The starting design was an antibody Fv, a paired VH and VL, posed against the allosteric (dimerisation) domain of 2-isopropylmalate synthase LeuA from Pseudomonas, an enzyme of leucine biosynthesis. The structures described here were modelled complexes of target and binder, and the binding outcomes were predictions drawn from them, not measurements.

Target: MHVDGETQHWRGKGKGALEALVAGLPVAVEIMDYNEHAIGSGTTAKAAAYIELRVNGDRAVHGVGIDETITTASFRALFSALNRSLSQAQAKAA

Starting design: VH: QVQLQQPGADLVRPGVSVKLSCKASGYDFGEFFMNWVKQRPGQGLEWIGMIIPFIEWIRLSQKFKDKATLTVDKSSSTAYMQLSSPTSEDSAVYYCARGAPGGPEFAYWGQGTLVTVSA VL: DIVLTQSPASLTVSLGQRATISCRASKSSIYSRPENFEWYQQKPGQPPKLLIYRVSNLASGIPARFSGSGSRTDFTLTINPVEADDVATYYCQQPDFFIFTFGGGTKLEIK

A model of the two together, with the target as the first chain:
């Protein structure tokens, strides 16, 4: 099964969609690392996405997302990381 | 074509929570920020908060943190905002507005719901 | 949170003249892209309408006599020439880390 070739295309596709979303955000986000993989097998498989990012040059933070679709998983990971950036920013302002 | 439907008016008794609706059509409801904006009679616009429906990610302005609760029903493409413990200060027109994917740029607005909190 | 101060609060101009509306942020938005700044027009009894997005881009259907400029904490909406249809209240908007703030508004009238 040519899962590897399809996996590369799928991962490139996931990263491309994520970078397009990031470009539209009102926050300057630099994606430092992105990984995705399946959890489980068959029709019950889920997608997992892992993101390392920084906002405005602050310390990098990590996010993880799990969903039945890689697009939603990657968005969950993105906003999970952005929540950590928000907490980091609020701590600096205090 | 993008449409945001809001009821025109709602009469509310003090202290009785009210839930405002905004039914969206003509686009993928889950992927766009849905914003809520308050405008008291003769006054300016106040941003309340926003939600990304498919992941239910929420941001609220500090002023409305304990006043407004944002939710969605994805199956009906409807966004909701609940006002807790309404007072006369909450009498206003409330708009829903759709931003760009992942961004501001509120290009589409509902017609607004006039909320009147009876004295 | 960033406070957006619009000036003037009210502006009266003659048809064909130039109107200039300022919006000043209380501080630079350090978590937002510098280009994220919008202008809206609102007529009585209507919802707001997007005029300018990302500082200087005209929204769909907006005539070229509207223009936007600015950077950092100082932004300007210019209407030149002013026409009767421009009687409205104008609002600026800027985000900071997904918190969106509106200016207090500027009411434009024609004498």
């Amino acid at each position: 099964m040519h899962v590897d070739g399809e996996t590369q295309h799928w991962r490139g596709k996931g990263k491309g969609a994520l970078e397009a979303l990031v470009a539209g955000l009102p926050v300057a986000v630099e994606i430092m690392d992105y990984n995705e993989h399946a959890i489980g097998s068959g029709t019950t498989a889920k997608a997992a996405a892992y993101i390392e990012l920084r906002v405005n040059g602050d310390r990098a933070v990590h996010g993880v997302g799990i969903d039945e679709t890689i697009t939603t998983a990657s968005f969950r990971a993105l906003f999970s990381a952005l929540n950590r950036s928000l907490s980091q920013a609020q701590a600096k302002a205090a | 074509q993008v449409q945001l439907q809001q009821p025109g008016a709602d009469l509310v008794r003090p202290g009785v929570s009210v839930k405002l609706s905004c039914k969206a059509s003509g686009y993928d409801f889950g992927e766009f920020f849905m914003n809520w904006v308050k405008q008291r009679p003769g006054q300016g616009l106040e941003w309340i908060g926003m939600i990304i429906p498919f992941i239910e990610w929420i941001r609220l302005s500090q002023k409305f943190k304990d006043k407004a609760t944002l939710t969605v029903d994805k199956s009906s493409s409807t966004a909701y905002m609940q006002l807790s413990s309404p007072t006369s200060e909450d009498s206003a027109v409330y708009y829903c507005a759709r931003g760009a994917p992942g961004g501001p740029e509120f290009a589409y607005w509902g017609q607004g719901t006039l909320v009147t909190v009876s004295a | 949170d960033i406070v957006l101060t619009q000036s003037p609060a009210s502006l009266t101009v003659s048809l064909g003249q130039r109107a200039t509306i300022s919006c000043r942020a209380s501080k630079s938005s350090i978590y937002s892209r510098p280009e994220n700044f919008e202008w809206y027009q609102q007529k009585p009894g209507q919802p707001p309408k997007l005029l300018i997005y990302r500082v200087s881009n005209l929204a769909s259907g907006i005539p070229a006599r509207f223009s936007g400029s600015g950077s950092r904490t100082d932004f300007t909406l210019t209407i030149n020439p002013v026409e009767a249809d421009d009687v409205a209240t104008y609002y600026c908007q800027q985000p900071d880390f997904f918190i969106f703030t509106f200016g207090g508004g500027t009411k434009l009238e024609i004498k």

Residues were numbered sequentially along each chain. The prefixes H: and L: mark the binder's heavy and light chains; residues without a prefix belong to the target. Each edit was made on the best design so far, called the parent sequence.

In the starting model, the heavy chain lay mainly along a target helix. H:F33, H:I52, H:I55 and H:W57 all met F79, H:F54 rested on T72 and F75, and H:W57 also hydrogen-bonded to N83. The light chain covered the neighbouring loop and strand. L:Y31 packed against V55, N56 and A89 and hydrogen-bonded to D58, while the side chain of L:R33 reached backbone groups of V22 and L25. L:F98 filled a largely apolar patch formed by L25, P26, V27, F79 and L82.

The edit L:F97V in the binder was predicted to raise affinity for the target, and it was carried forward. In CDR-L3, the phenylalanine had touched V27, S85, L86 and A89; the valine kept only L86. Elsewhere H:I52 gained L21 and F75, and H:F54 gained T71, while H:R59 lost L86. The smaller side chain may have let the heavy chain settle more closely.

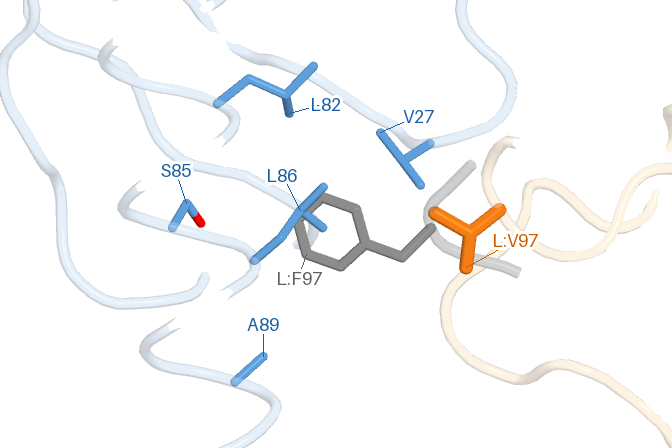
L:F97V in close-up, with the old side chain in gray, the new one in orange and target residues V27, L82, S85, L86 and A89 in blue. Each close-up shows one of several predicted models, with close polar atoms joined by dashes; the description keeps to bonds found in a majority of the models.

Relative to the parent sequence, L:S32E was predicted to make the interaction with the target far weaker, and the parent was retained. This CDR-L1 serine had only grazed P26 and V27, and the glutamate only grazed A28 and N56. Around it, L:Y31 lost its hydrogen bonds to N56 and D58, and L:R33 lost the one to the backbone of V22. A likely reason is that the new negative charge found no positive partner on the target.

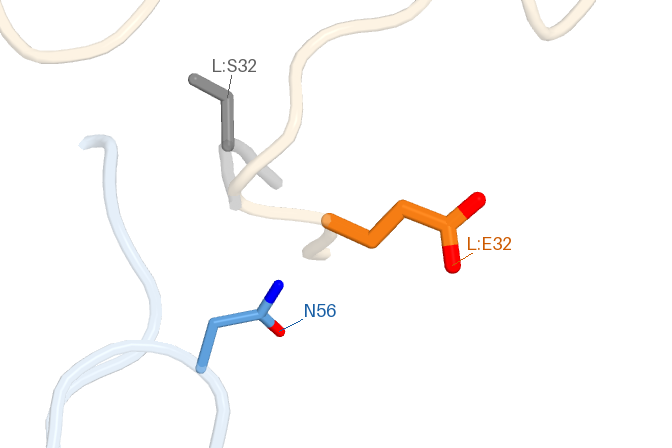
L:S32E beside target residue N56, with the old binder laid onto the new pose.

The variant combining H:I52V, H:W57G, L:Y31T and L:F98Y was predicted to bind the target far less tightly than the parent sequence, and was not kept. In the parent, H:I52 lay on L21, F75 and F79, H:W57 on F79 with a hydrogen bond to N83, L:Y31 across V27, V55, N56, L86 and A89, and L:F98 on L25, P26, L82 and L86. None of the four replacements could be placed reliably in the model. The edits together removed much apolar and aromatic bulk, which may have loosened the complex, but the share of each is unknown.

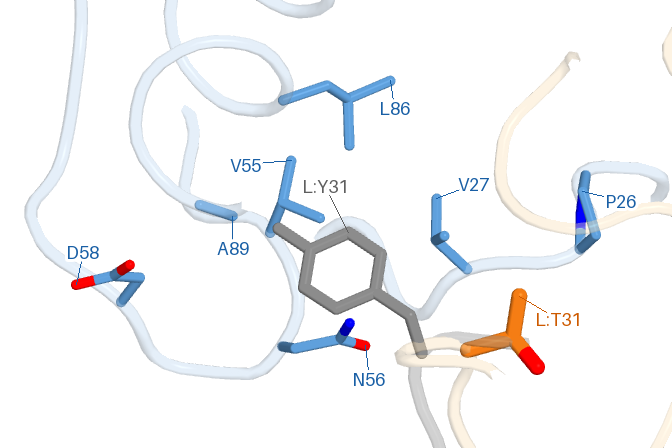
L:Y31T in close-up with target residues P26, V27, V55, N56, D58, L86 and A89.

Together, L:Y31Q and L:N36W in the binder were predicted to lower affinity for the target by a large margin, so the parent stayed in place. At L:31 the broad tyrosine contact shrank to N56 alone, and the hydrogen bonds to N56 and D58 disappeared. At L:36, an asparagine that had brushed L25 and P26 became a tryptophan against G24. Glutamine has no aromatic ring with which to cover the apolar residues, a plausible part of the loss, although the tryptophan may also have contributed.

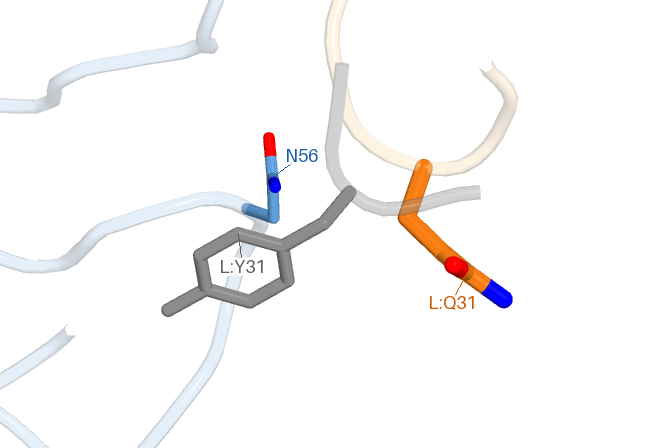
L:Y31Q beside target residue N56, with the old binder laid onto the new pose.

Relative to the parent sequence, L:S32G with L:N36L was predicted to make the interaction with the target stronger, and both edits were carried forward. The glycine made only slight contact with P26, much as the serine had. The leucine, unlike the asparagine, packed firmly against P26. There were costs: L:R33 lost hydrogen bonds to the backbone of V22 and V27, and L:V97 lost L86. An apolar side chain suits a proline surface, which may explain the gain, but the pair was not separated here.

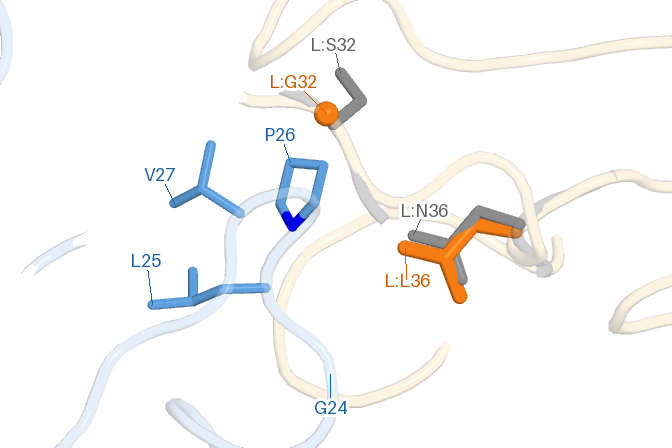
L:N36L and L:S32G in close-up with target residues G24, L25, P26 and V27.

The variant carrying H:G102L and L:V97I was predicted to bind the target far less tightly than the parent sequence, and was dropped. In CDR-H3, the glycine had skimmed L21, G24, L25 and P26, whereas the leucine packed on L21 and L25. The isoleucine at L:97 exchanged V27 for L86. The whole pose shifted: H:I52 lost F75, H:F54 lost T71 and H:P101 lost A20. Added bulk at H:102 may have displaced the heavy chain, though either edit could have been responsible.

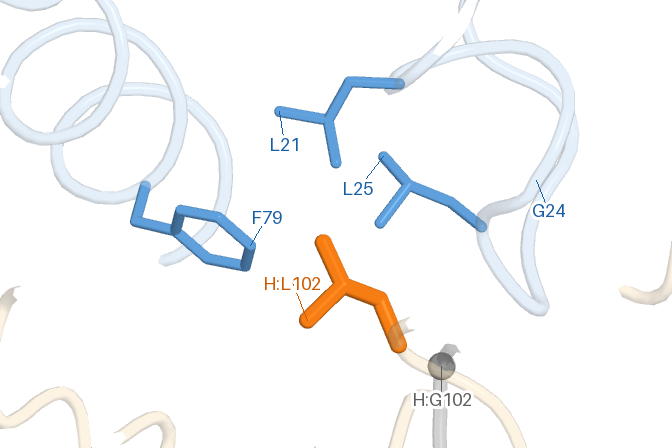
H:G102L in close-up with target residues L21, G24, L25 and F79.

The edits H:F54M and H:I55L in the binder were predicted to leave affinity for the target about intact, and the parent was retained. Methionine at H:54 still covered T71, T72 and F75, and leucine at H:55 still covered F75, R76 and F79. The one recorded change nearby was that H:K74 no longer sat close to the like-charged R76. Swapping one apolar side chain for another probably preserved the packing in this part of CDR-H2.

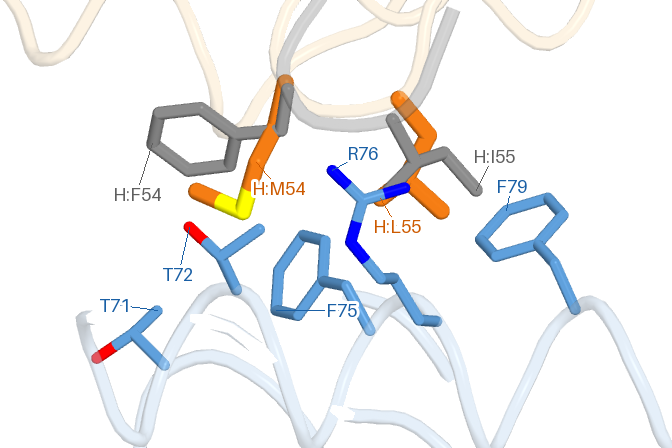
H:I55L and H:F54M in close-up with target residues T71, T72, F75, R76 and F79.

Relative to the parent sequence, H:P104T with L:Y31A was predicted to make the interaction with the target far weaker, and neither edit was kept. The threonine packed on P26, where the proline had only skimmed G24. At L:31, the tyrosine's packing on N56 and A89 and its backbone hydrogen bond to N56 gave way to faint contact with V27, A28 and N56. H:I52 also lost F75, and H:P101 lost A20. Loss of the tyrosine's large ring is a reasonable suspect, but the paired edit leaves this open.

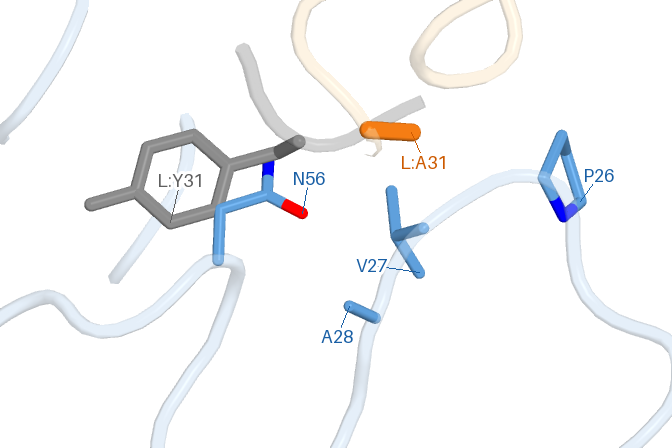
L:Y31A in close-up with target residues P26, V27, A28 and N56, with the old binder laid onto the new pose.

The variant with H:E31Y, H:I52L, H:F54Q and L:V97G was predicted to bind the target more tightly than the parent sequence, and all four edits were carried forward. H:E31 had rested on F75; the tyrosine covered A17, T71 and F75. Leucine at H:52 kept F75 and F79 but gave up L21. Glutamine at H:54 kept T72 and F75 and added a hydrogen bond to T72. Glycine at L:97 hardly met the target, while L:F98 gained F79. Replacing a charge with an aromatic ring beside F75 may have helped, but no single edit can be credited.

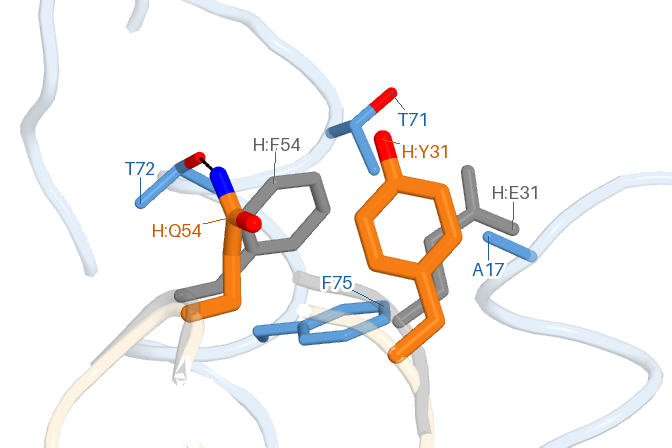
H:F54Q and H:E31Y in close-up with target residues A17, T71, T72 and F75.

The edit H:W57D in the binder was predicted to leave affinity for the target about intact, and the parent was retained. The tryptophan had packed on F79 and hydrogen-bonded to N83. The aspartate still lay against F79 but lost the hydrogen bond. The contacts do not explain why that loss cost so little.

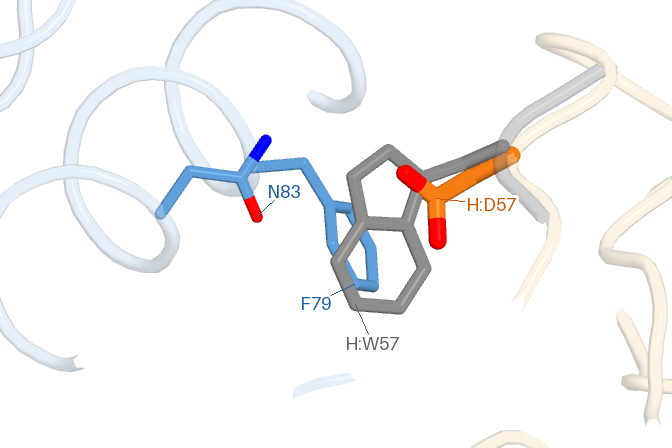
H:W57D in close-up with target residues F79 and N83.

Relative to the parent sequence, the set H:Y31K, H:P101W, H:G102L and H:G103L was predicted to make the interaction with the target far weaker, and was set aside. Lysine at H:31 held no steady contact where the tyrosine had covered A17, T71 and F75. In CDR-H3, tryptophan at H:101 moved from A20 to L21, leucine at H:102 packed on L25, and leucine at H:103 on G24 and P26. L:P95 meanwhile lost P26. Bulk in this loop may have crowded the interface despite its added contacts, but the edits were not separated.

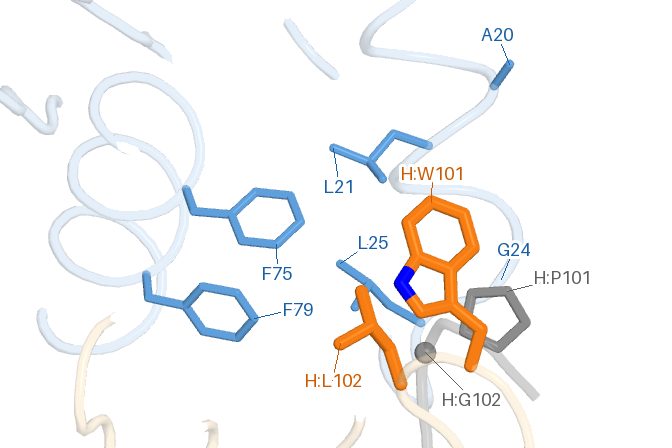
H:G102L and H:P101W in close-up with target residues A20, L21, G24, L25, F75 and F79.

The variant with H:L52M, H:G102S, L:P95L and L:F98G was predicted to bind the target far less tightly than the parent sequence, and was not kept. Methionine at H:52 still met F75 and F79, and leucine at L:95 still met P26. Serine at H:102 only grazed A23. The largest local change was at L:98, where phenylalanine had packed on L25, P26, V27, F79, L82 and L86 and glycine barely reached P26 and V27. Losing that aromatic side chain probably mattered, though the other edits may have added to the harm.

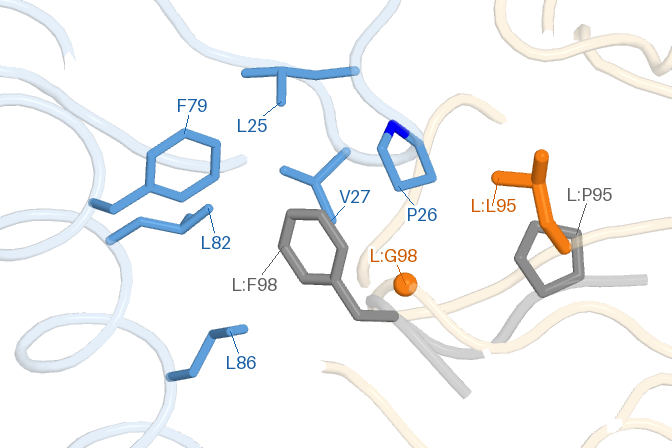
L:F98G and L:P95L in close-up with target residues L25, P26, V27, F79, L82 and L86.

The edit L:R33Y in the binder was predicted to lower affinity for the target, and the parent was retained. The arginine had hydrogen-bonded through its side chain to the backbone of L25 and packed on P26, V27 and A28. The tyrosine made only weak contact with A28. H:P101 also lost A20, and L:Y31 lost its backbone pairing with A28. The missing polar link to L25 is a likely contributor.

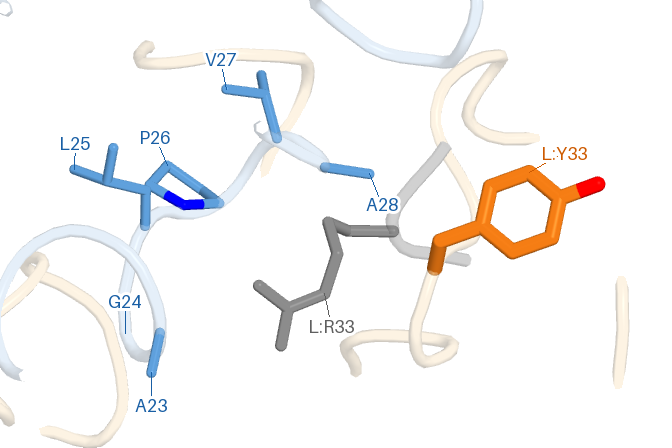
L:R33Y in close-up with target residues A23, G24, L25, P26, V27 and A28.

Relative to the parent sequence, L:G32S was predicted to make the interaction with the target neither clearly stronger nor clearly weaker, and the glycine was retained. Glycine had lightly touched A28 and N56; serine lightly touched P26. Neighbouring hydrogen bonds were exchanged: L:Y31 gained one from its backbone to N56 but lost its backbone pairing with A28, and L:R33 gained one with the backbone of P26. Both residues are small and uncharged, which fits the even result.

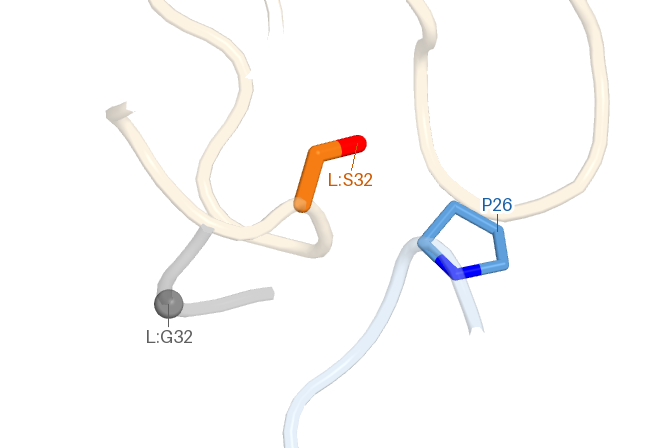
L:G32S beside target residue P26, with the old binder laid onto the new pose.

The variant H:G103I was predicted to bind the target far less tightly than the parent sequence, and was rejected. The glycine had barely met G24, whereas the isoleucine formed a backbone hydrogen bond with it. The only recorded loss was the backbone pairing of L:Y31 with A28. These contacts do not account for so large a drop; the bulk of isoleucine may have been poorly tolerated in the loop.

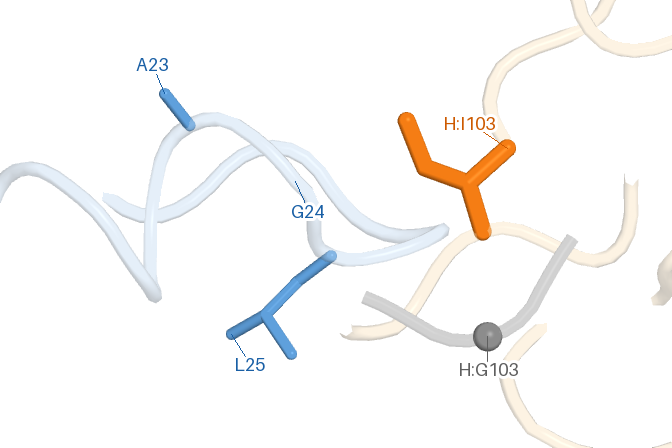
H:G103I in close-up with target residues A23, G24 and L25, with the old binder laid onto the new pose.

The edits H:Y31S, H:Q54F, H:W57Y and H:P101M in the binder were predicted to lower affinity for the target, and the parent was retained. Serine at H:31 kept F75 but lost A17 and T71. Phenylalanine at H:54 packed on T71 and F75 without the hydrogen bond to T72. Tyrosine at H:57 held F79 and N83, including the hydrogen bond, while methionine at H:101 left A20 and only skimmed G24. The smaller side chain at H:31 may have contributed, but the effects cannot be divided.

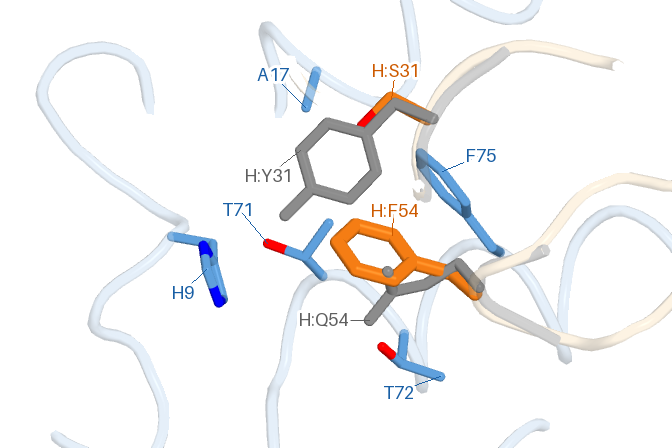
H:Q54F and H:Y31S in close-up with target residues H9, A17, T71, T72 and F75.

The best design overall was therefore the parent sequence that already carried H:E31Y, H:I52L, H:F54Q, L:S32G, L:N36L and L:F97G. It was predicted to bind far more tightly than the starting design.

Final design: VH: QVQLQQPGADLVRPGVSVKLSCKASGYDFGYFFMNWVKQRPGQGLEWIGMILPQIEWIRLSQKFKDKATLTVDKSSSTAYMQLSSPTSEDSAVYYCARGAPGGPEFAYWGQGTLVTVSA VL: DIVLTQSPASLTVSLGQRATISCRASKSSIYGRPELFEWYQQKPGQPPKLLIYRVSNLASGIPARFSGSGSRTDFTLTINPVEADDVATYYCQQPDGFIFTFGGGTKLEIK

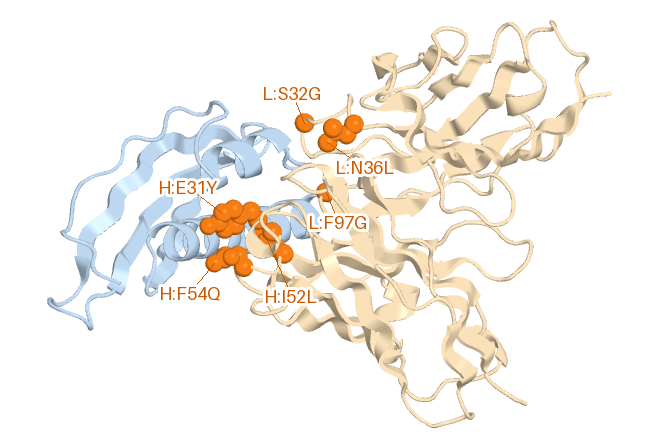
The whole final complex, with the target in pale blue, the binder in pale orange and the side chains that differ from the start as orange spheres.

Taken together, the predictions favored a binder that covers the target's apolar helix faces, around F75, F79, L82 and L86, and also engages the loop from L25 to A28. On the light chain, they favored keeping tyrosine at L:31 and phenylalanine at L:98; every replacement tried there fell in a far weaker design, though always alongside other edits. Arginine at L:33 has firmer support, since tyrosine alone weakened the prediction. Leucine at L:36 suits P26, with the caveat that it arrived together with L:S32G. Position L:32 wants a small, uncharged residue, because glycine and serine were about equal and glutamate alone was far worse. Position L:97 does not need a large side chain: valine alone helped, and glycine belonged to an improved set.

On the heavy chain, tyrosine at H:31 is favored provisionally, since it came with three other edits and both lysine and serine appeared in weaker sets. An apolar leucine or isoleucine serves at H:52. Position H:54 accepts methionine or glutamine in suitable company, and H:57 is not strictly tied to tryptophan, since aspartate held level. In CDR-H3, glycine at H:103 should stay, as isoleucine alone was strongly unfavorable. Glycine at H:102 and proline at H:101 are the cautious choices, because their replacements appeared only in weaker combinations. The main things to avoid are an acidic residue at L:32, added bulk at H:103, and loss of the arginine at L:33.